# Two Helices on a Helical Target: A Study in Side-Chain Exchange

The target was a DUF1311 domain-containing protein from Roseobacteraceae, and the binder a 65-residue minibinder. The structures described here are models, and every reported effect on binding comes from a computed interface score, not from an experiment.

Target sequence: MVAGLGRPALAADPTDPDWPCIQRKVDHLSIGVLWPHPLPAEETALPSGLDDVADQLALRRVTEEDAARLLAEVGAQNPGLNLDGYGRLFQATFDHIDRQRAEIIEGISRYARNQAGLAREIEEMQSEMTRLKAAEPPDFDRIDALEAELDWRIRVFRDRDRALTYVCESPVLLEQRAYRLAQMMLAAADG

Starting design: DDDDFEEIEELFIEFLEKEERKGDPPSPETLISLVPDIYPGEDYEEIEEMLKKVIKEFEEEREER

A model of the two together, with the target as the first chain:
């Protein structure tokens, strides 16, 4: 017995066998990796209106250009805002991003389980089709009916499967946004 | 709860837009069928109604072209 102990192909996340994405499943980001300075206590108040700014900055539809404009307005309207103030703004922004990211990550596992279930149903129907076609004489009415249902299930699976890239990309894009916003706010704190 | 809604909306818009550029947009039925998978909340009707609004807005934009 030569090869029985080769490493199995790893799921992208061995703690969640339903995880379908290439990147590792990471339930929550670490703010300390993104912000290399001490952060104020989370109870520290944001200046008026900055909670709305944090909400806007967290949205991926707010472009990098618009985010830069928002931060320029923050600086202009809050000339005394220091590194701790920008750190508090980043905390609020990060919390929104990380919360939305965590929700999508849970949804990805559910999507993958449902796709696996549909794939299993298709495999069972293909096995049934093979059996029906091997029968002597073949029951052509049952073959035609099963073929139609199988074709439908395959179309549903394929249509849904095309979402895989987009669902897996979302947590990556949110992480990248958190990183970019940290860089922009650190730059604003310097300027 | 509405915070999750916005990222889900962005995800579906990106899916629809990018597949349309490839000439093979997903059907509205496919998009709606994904809601209970991706949204972990319990109120599927509210999410489905929001997604139908997003789909309608996208179809109206397409017709203006």
């Amino acid at each position: 017995m030569v090869a029985g102990l080769g490493r199995p192909a790893l799921a992208a996340d061995p703690t969640d066998p339903d995880w379908p994405c290439i990147q590792r499943k990471v339930d929550h980001l670490s703010i300390g990796v993104l912000w290399p300075h001490p952060l104020p206590a989370e109870e520290t108040a944001l200046p008026s209106g900055l909670d709305d700014v944090a909400d806007q900055l967290a949205l991926r539809r707010v472009t990098e250009e618009d985010a830069a404009r928002l931060l320029a307005e923050v600086g202009a309207q809050n000339p005394g805002l220091n590194l701790d103030g920008y750190g508090r703004l980043f905390q609020a922004t990060f919390d929104h991003i990380d919360r939305q990211r965590a929700e999508i990550i849970e949804g990805i596992s559910r999507y993958a389980r449902n796709q696996a279930g549909l794939a299993r149903e298709i495999e069972e129907m293909q096995s049934e089709m093979t059996r029906l076609k091997a029968a002597e004489p073949p029951d052509f009415d049952r073959i035609d009916a099963l073929e139609a249902e199988l074709d439908w299930r395959i179309r549903v699976f394929r249509d849904r499967d095309r979402a895989l890239t987009y669902v897996c990309e979302s947590p990556v894009l949110l992480e990248q946004r958190a990183y970019r916003l940290a860089q922009m706010m650190l730059a604003a704190a310097d300027g | 709860d509405d915070d999750d809604f916005e990222e889900i909306e962005e995800l579906f818009i990106e899916f629809l837009e990018k597949e349309e550029r490839k000439g093979d947009p997903p059907s509205p039925e496919t998009l709606i069928s994904l809601v209970p998978d991706i949204y972990p909340g319990e109120d599927y009707e509210e999410i489905e109604e929001m997604l139908k609004k997003v789909i309608k807005e996208f179809e109206e934009e397409r017709e203006e072209r």

In the starting model, two binder helices lay against a mostly helical face of the target. Acidic residues dominated helix 1: E7 and E14 paired with the target's R60, and E19 with its R162. Between them, L11 and F15 packed against the target's Y166 and its neighbors. In the loop, D24 also paired with R162. In helix 2, L34 and D37 met the target's Y111 and R160. Each candidate below was made from the best design so far.

## E7N

The first mutation replaced a helix 1 glutamate. E7 formed a salt bridge with the target's R60, a hydrogen bond to S170 and a backbone hydrogen bond to Q100, and packed against Q100, I104 and L174. The verdict on E7N was improved predicted binding, and it became the best design so far. N7 gave up the salt bridge, but its side chain hydrogen-bonded to Q100 and to the backbone of A58 and R60. Asparagine's neutral amide probably suits this polar patch.

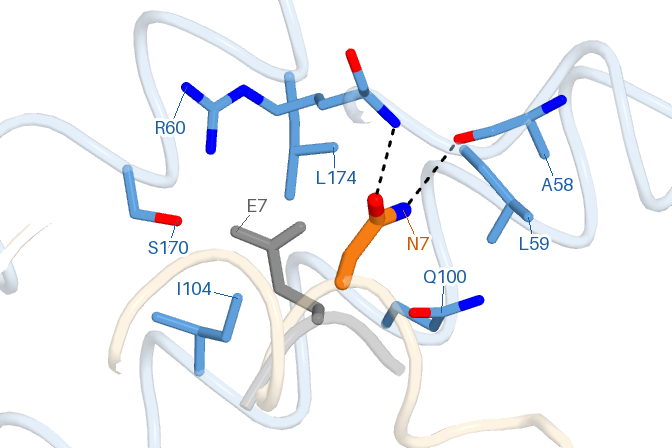
Close-up of E7N, with the old side chain in gray, the new one in orange and target residues A58, L59, R60, Q100, I104, S170 and L174 in blue. Throughout, dashed lines are the polar contacts of just the one model drawn; some don't hold up in repeat predictions, and the text doesn't count them.

## E6D and K18Q

Both mutations fell in helix 1. E6 packed on the target's L59, and K18 on its Y166. The sequence containing E6D and K18Q was predicted to bind the target more loosely, so neither change was kept. Yet D6 gained contacts: a salt bridge with R61 and side-chain hydrogen bonds to the backbone of R60 and R61. Q18 still packed on Y166. Elsewhere, N7 lost its side-chain bond to Q100, and I8 its contact with E103. The local contacts do not explain the decline.

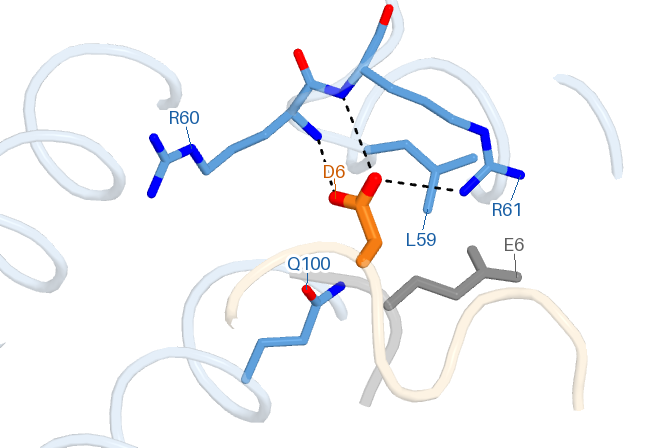
Close-up of E6D beside target residues L59, R60, R61 and Q100.

## P25K

P25 sat in the loop between the helices, making only slight contact with the target's R162. By the model's reckoning, the P25K variant was a far weaker binder than the best design so far, which stood unchanged. The model could not place the variant reliably, so no new contacts can be described. One plausible cause is lysine's positive charge arriving near R162, which is also positive.

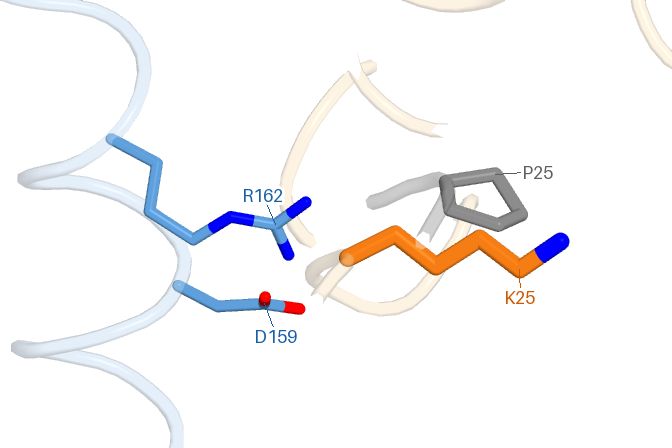
Close-up of P25K, laid onto the earlier design's pose, near target residues D159 and R162.

## L34A

In helix 2, L34 packed on the target's Y111 and R160. The predicted binding outlook for L34A was strongly negative, and leucine stayed. A34 touched only Y111. P26 picked up D159 and I38 picked up I104, while N7 lost its contacts with Q100 and L174. Alanine's smaller side chain probably buries too little surface here.

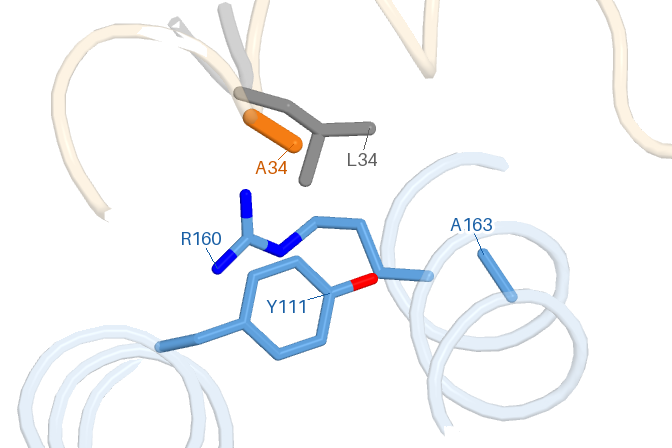
Close-up of L34A beside target residues Y111, R160 and A163.

## E19A

E19, in helix 1, formed a salt bridge with the target's R162, and both hydrogen-bonded to and packed on Y166. The target was predicted to associate far less readily with the E19A variant than with the best design so far, which was retained. A19 kept only the packing on Y166. K18 gained a salt bridge with the target's E169, but N7 lost its hydrogen bonds to the backbone of A58 and R60. Losing the negative charge opposite R162 is a likely cause.

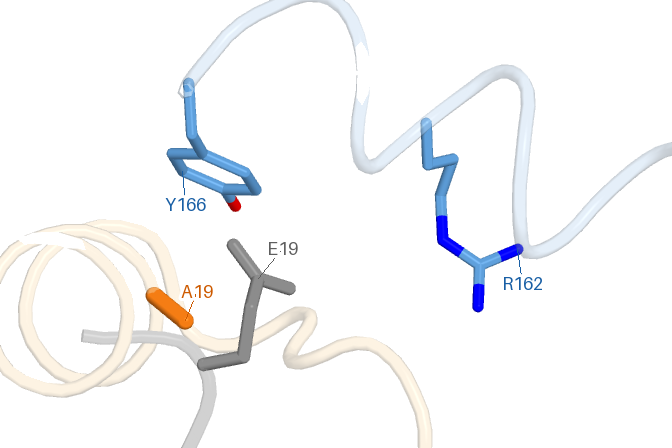
Close-up of E19A beside target residues R162 and Y166.

## K22A

K22, near the end of helix 1, only grazed the target's Y166. In terms of predicted binding, K22A was a large step backward from the best design so far, and the lysine remained. The modelled pose was too uncertain to read contacts from, and the slight contact made before does not account for so large a loss.

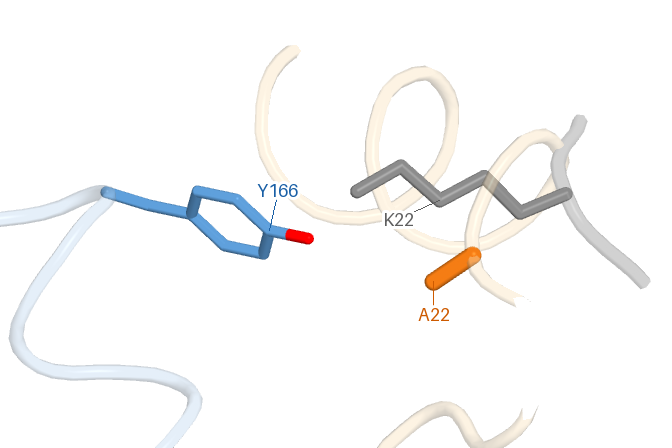
Close-up of K22A beside target residue Y166.

## S33D and L34A

This candidate joined a new helix 2 mutation to one already seen. S33 hydrogen-bonded to the target's R160, through its backbone and otherwise, while L34 packed on Y111 and R160. The verdict on S33D with L34A was greatly reduced predicted binding, and both were dropped. No trustworthy arrangement emerged from the model. L34A had fared as badly alone, so the share owed to S33D is unknown.

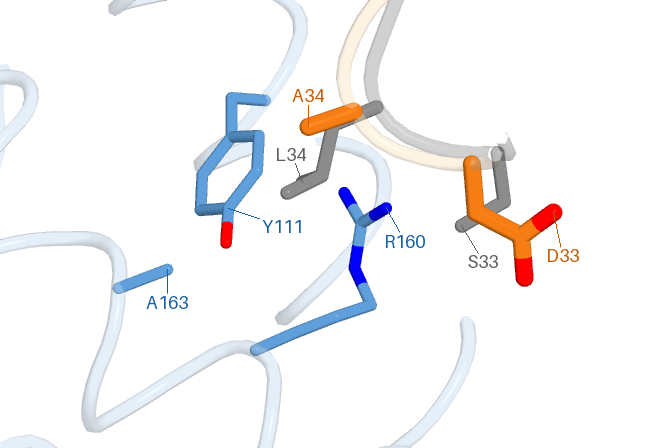
Close-up of S33D and L34A beside target residues Y111, R160 and A163.

## D24L and P26T

Both mutations lay in the loop. D24 held the target's R162 by a salt bridge and a backbone hydrogen bond; P26 lightly touched D159 and R162. The sequence containing D24L and P26T was predicted to bind the target far more loosely, and the loop was left as it was. Its placement was unreliable. Leucine cannot replace the charge facing R162, which may matter, but the two effects were not separated.

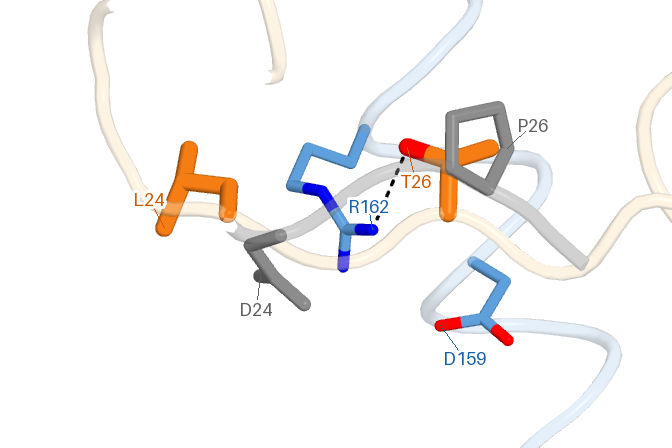
Close-up of D24L and P26T beside target residues D159 and R162.

## S27N and I38K

S27, in the loop, hydrogen-bonded to the target's D159, partly through its backbone. I38, in helix 2, packed on G107 and made a backbone hydrogen bond to R110. By the model's reckoning, the S27N and I38K variant was a far weaker binder than the best design so far, which again stood. The pose could not be trusted. Lysine would bring a positive charge near R110, a possible cause, though S27N may share the blame.

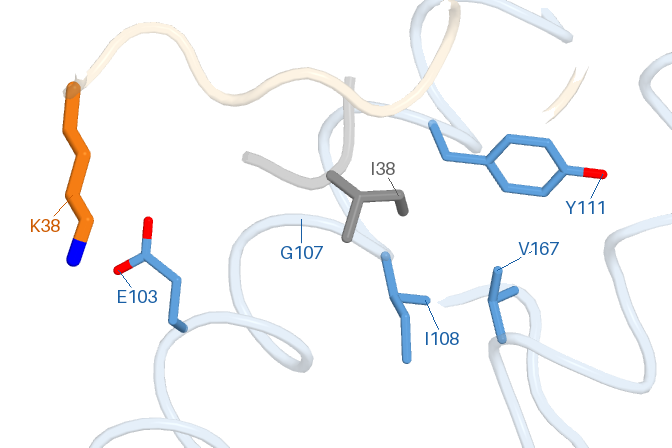
Close-up of I38K, laid onto the earlier design's pose, near target residues E103, G107, I108, Y111 and V167.

## F15L and S33D

F15 packed on the target's R162, A163 and Y166 from helix 1, while S33 hydrogen-bonded to R160 from helix 2. The predicted binding outlook for F15L with S33D was strongly negative, and neither was adopted. L15 packed on Y166 and V167 but lost R162 and A163; D33 made only slight contact with R160. N7 again lost its backbone partners. Leucine lacks phenylalanine's aromatic ring, which may have cost packing, but the pair cannot be untangled.

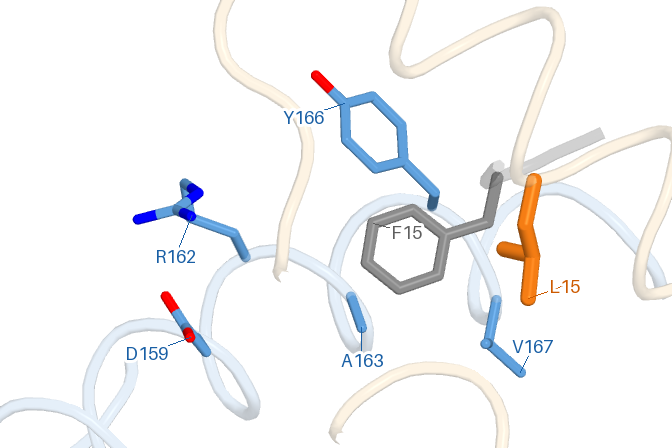
Close-up of F15L beside target residues D159, R162, A163, Y166 and V167.

## E10W and L11T

These neighbors sat in helix 1. E10 packed on the target's R60 and R61, and L11 on I104, V167 and S170. The target was predicted to associate far less readily with the E10W and L11T variant than with the best design so far, which was kept. W10 still packed on both arginines. T11 hydrogen-bonded to R60 and packed on Y166, but lost all three of leucine's partners. Threonine's smaller, more polar side chain probably suits that greasy contact poorly, though E10W may have contributed.

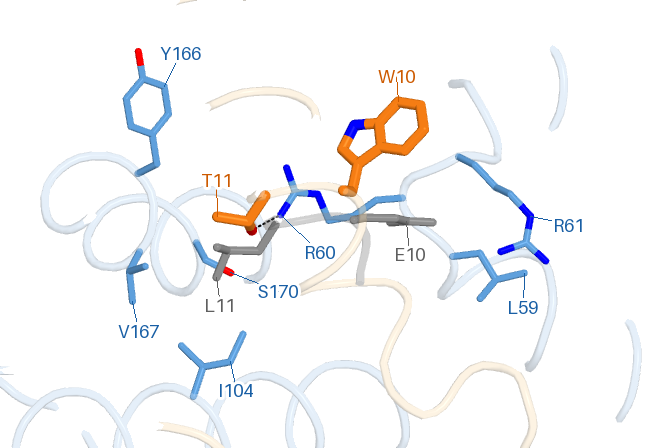
Close-up of E10W and L11T beside target residues L59, R60, R61, I104, Y166, V167 and S170.

## L34A and Y39L

L34 packed on the target's Y111 and R160, and Y39, just past helix 2, on E103. In terms of predicted binding, L34A with Y39L was a large step backward from the best design so far, so both original residues stayed. A34 held only Y111, and L39 hardly met E103. The loss fits the smaller alanine, as before, but leaves the effect of Y39L unresolved.

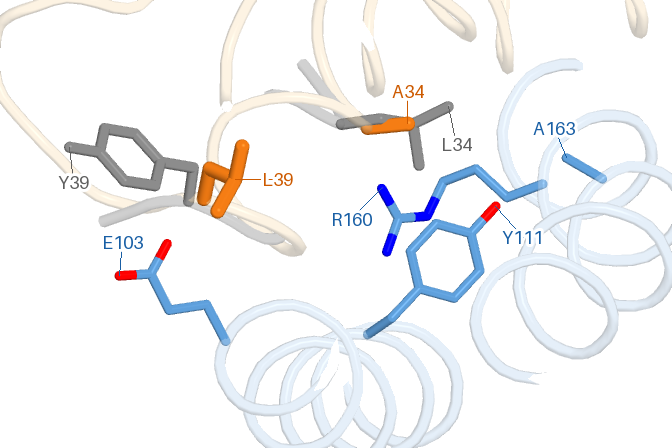
Close-up of L34A and Y39L beside target residues E103, Y111, R160 and A163.

## K18Q and P36H

K18 packed on the target's Y166; P36, in helix 2, made slight contact with R110. The verdict on K18Q with P36H was improved predicted binding, and both were carried forward beside E7N. Q18 packed on Y166 and E169, and its side chain hydrogen-bonded to the backbone of Y166. H36 found no lasting partner. The whole pose shifted: E9 gained a salt bridge with R61, while N7 lost its bonds to the backbone of A58 and R60. Glutamine's polar amide may help, but K18Q had accompanied a decline with E6D, so the credit stays shared.

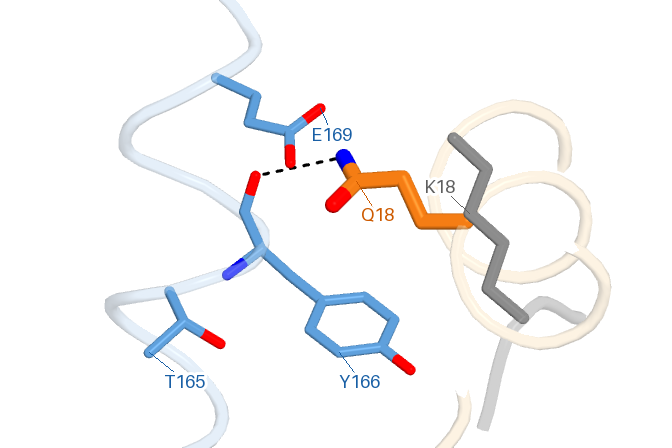
Close-up of K18Q beside target residues T165, Y166 and E169.

## Q18E and P26L

Q18 now packed on the target's Y166 and E169 and bonded to the backbone of Y166. P26, in the shifted pose, packed on R162, A163 and Y166. The sequence containing Q18E and P26L was predicted to bind the target far more loosely, and was set aside. L26 kept all three contacts. E18 kept Y166 but lost its hydrogen bond and stood close to E169, where two negative charges probably repel.

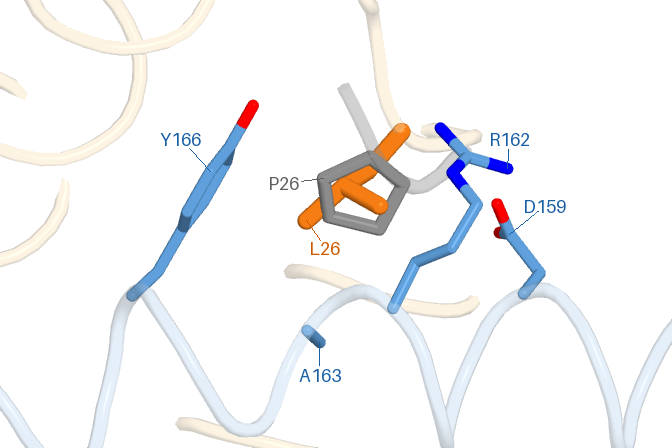
Close-up of P26L beside target residues D159, R162, A163 and Y166.

## D24M and P26T

D24 packed on and formed a salt bridge with the target's R162, and P26 packed on R162, A163 and Y166. By the model's reckoning, the D24M and P26T variant was a weaker binder than the best design so far, which did not change. T26 kept P26's contacts. M24 lost R162, gaining a backbone hydrogen bond to Y166. Methionine's lack of charge is the likelier weakness.

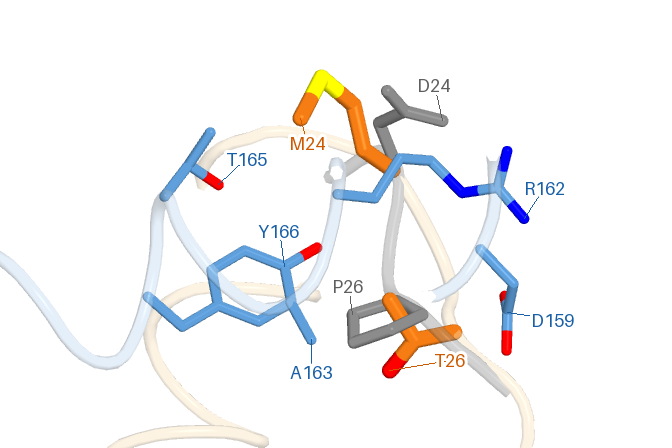
Close-up of D24M and P26T beside target residues D159, R162, A163, T165 and Y166.

## E10D and Q18I

E10 packed on the target's L59 and R60, formed a salt bridge with R61 and bonded to the backbone of R60 and R61. Q18 held Y166 and E169 as before. The predicted binding outlook for E10D with Q18I was about neutral, and the best design so far was retained. D10 preserved every contact of E10. I18 kept its packing but not its hydrogen bond, and E19 gained packing on Y166. Aspartate's matching charge may explain the tolerance at position 10.

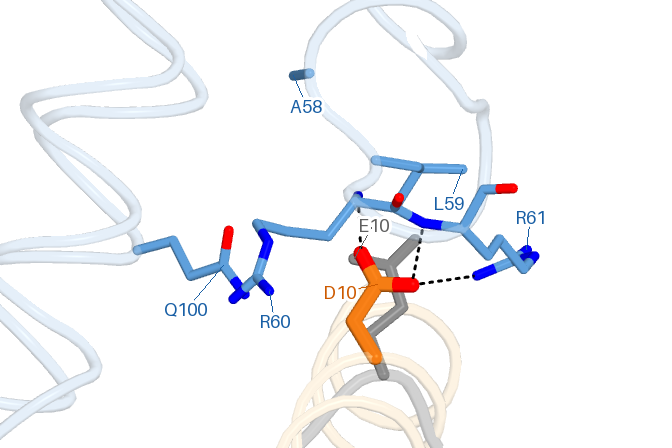
Close-up of E10D beside target residues A58, L59, R60, R61 and Q100.

## T30K and D37W

Both mutations were in helix 2. T30 hydrogen-bonded to the target's D159 and packed on D159 and R160. D37 hydrogen-bonded to N114, packed on Y111 and made a backbone bond to R110. The target was predicted to associate far less readily with the T30K and D37W variant than with the best design so far, which remained in place. K30 kept the packing and W37 widened it, but the hydrogen bonds to D159 and N114 vanished, as did Y39's contacts with E103. Lost polar pairing may outweigh the added bulk.

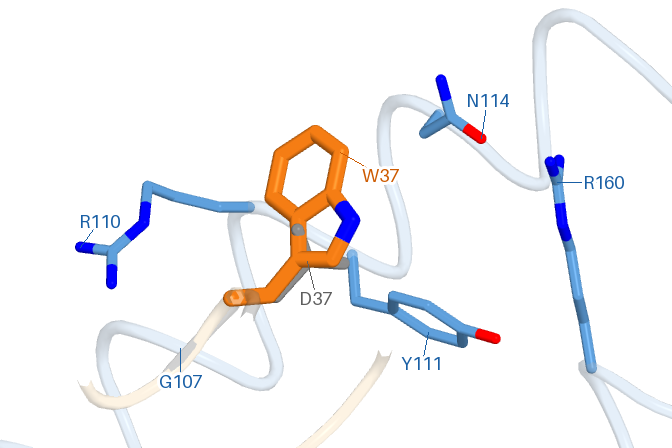
Close-up of D37W beside target residues G107, R110, Y111, N114 and R160.

## E14D and Y39L

E14, in helix 1, formed a salt bridge with the target's R60, hydrogen-bonded to S170 and packed on S170 and L173. Y39 hydrogen-bonded to and packed on E103. In terms of predicted binding, E14D with Y39L was a large step backward from the best design so far, and neither was accepted. D14 kept only the salt bridge, L39 barely reached R110, and the pose shifted. Aspartate is shorter than glutamate and leucine cannot hydrogen-bond, so either change could be responsible.

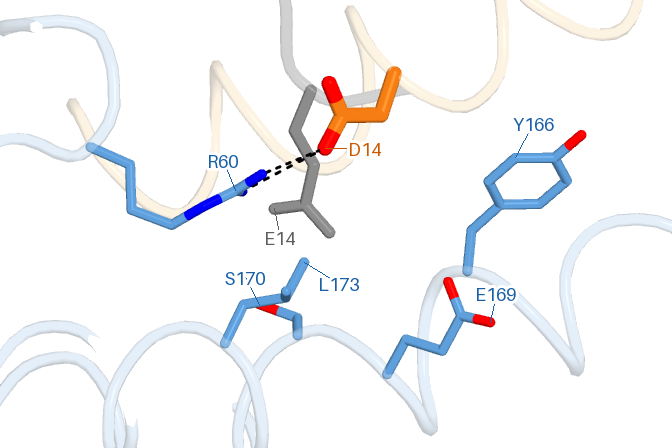
Close-up of E14D beside target residues R60, Y166, E169, S170 and L173.

## The design that remained

The overall best carried E7N, K18Q and P36H, and was predicted to bind far better than the starting design.

Final design: DDDDFENIEELFIEFLEQEERKGDPPSPETLISLVHDIYPGEDYEEIEEMLKKVIKEFEEEREER

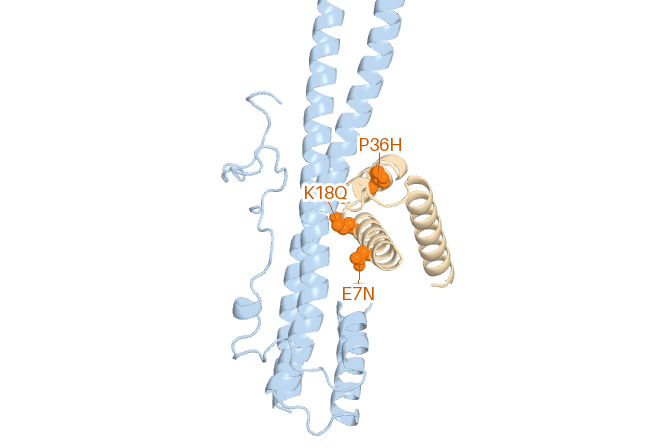
The whole final complex, with the target in pale blue, the binder in pale orange and the side chains that differ from the start as orange spheres.

## What this target wants from a binder

The predictions favor a helix 1 that matches the target's charges one by one. Acids suit positions 10, 14 and 19, near R60, R61 and R162; aspartate seemed tolerable at 10, but was doubtful at 14. Position 7 favored neutral asparagine over glutamate. Position 18, beside E169, accepted glutamine or isoleucine in the final setting, while glutamate there is best avoided. K22 should stay: its loss was costly, and in the final model it pairs with E169.

Large hydrophobic side chains are favored at 11, 15 and 34. The case is clearest for L34, whose change to alanine failed alone; F15 and L11 were tested only alongside other mutations.

In the loop, an acid at 24 suits R162, and P25 is best not exchanged for lysine. In helix 2, T30 and D37 offer hydrogen bonds to D159 and N114, I38 a greasy contact, and Y39 a polar and aromatic one with E103. Changes at these four were always paired, so their separate worth remains uncertain, as does the value of H36.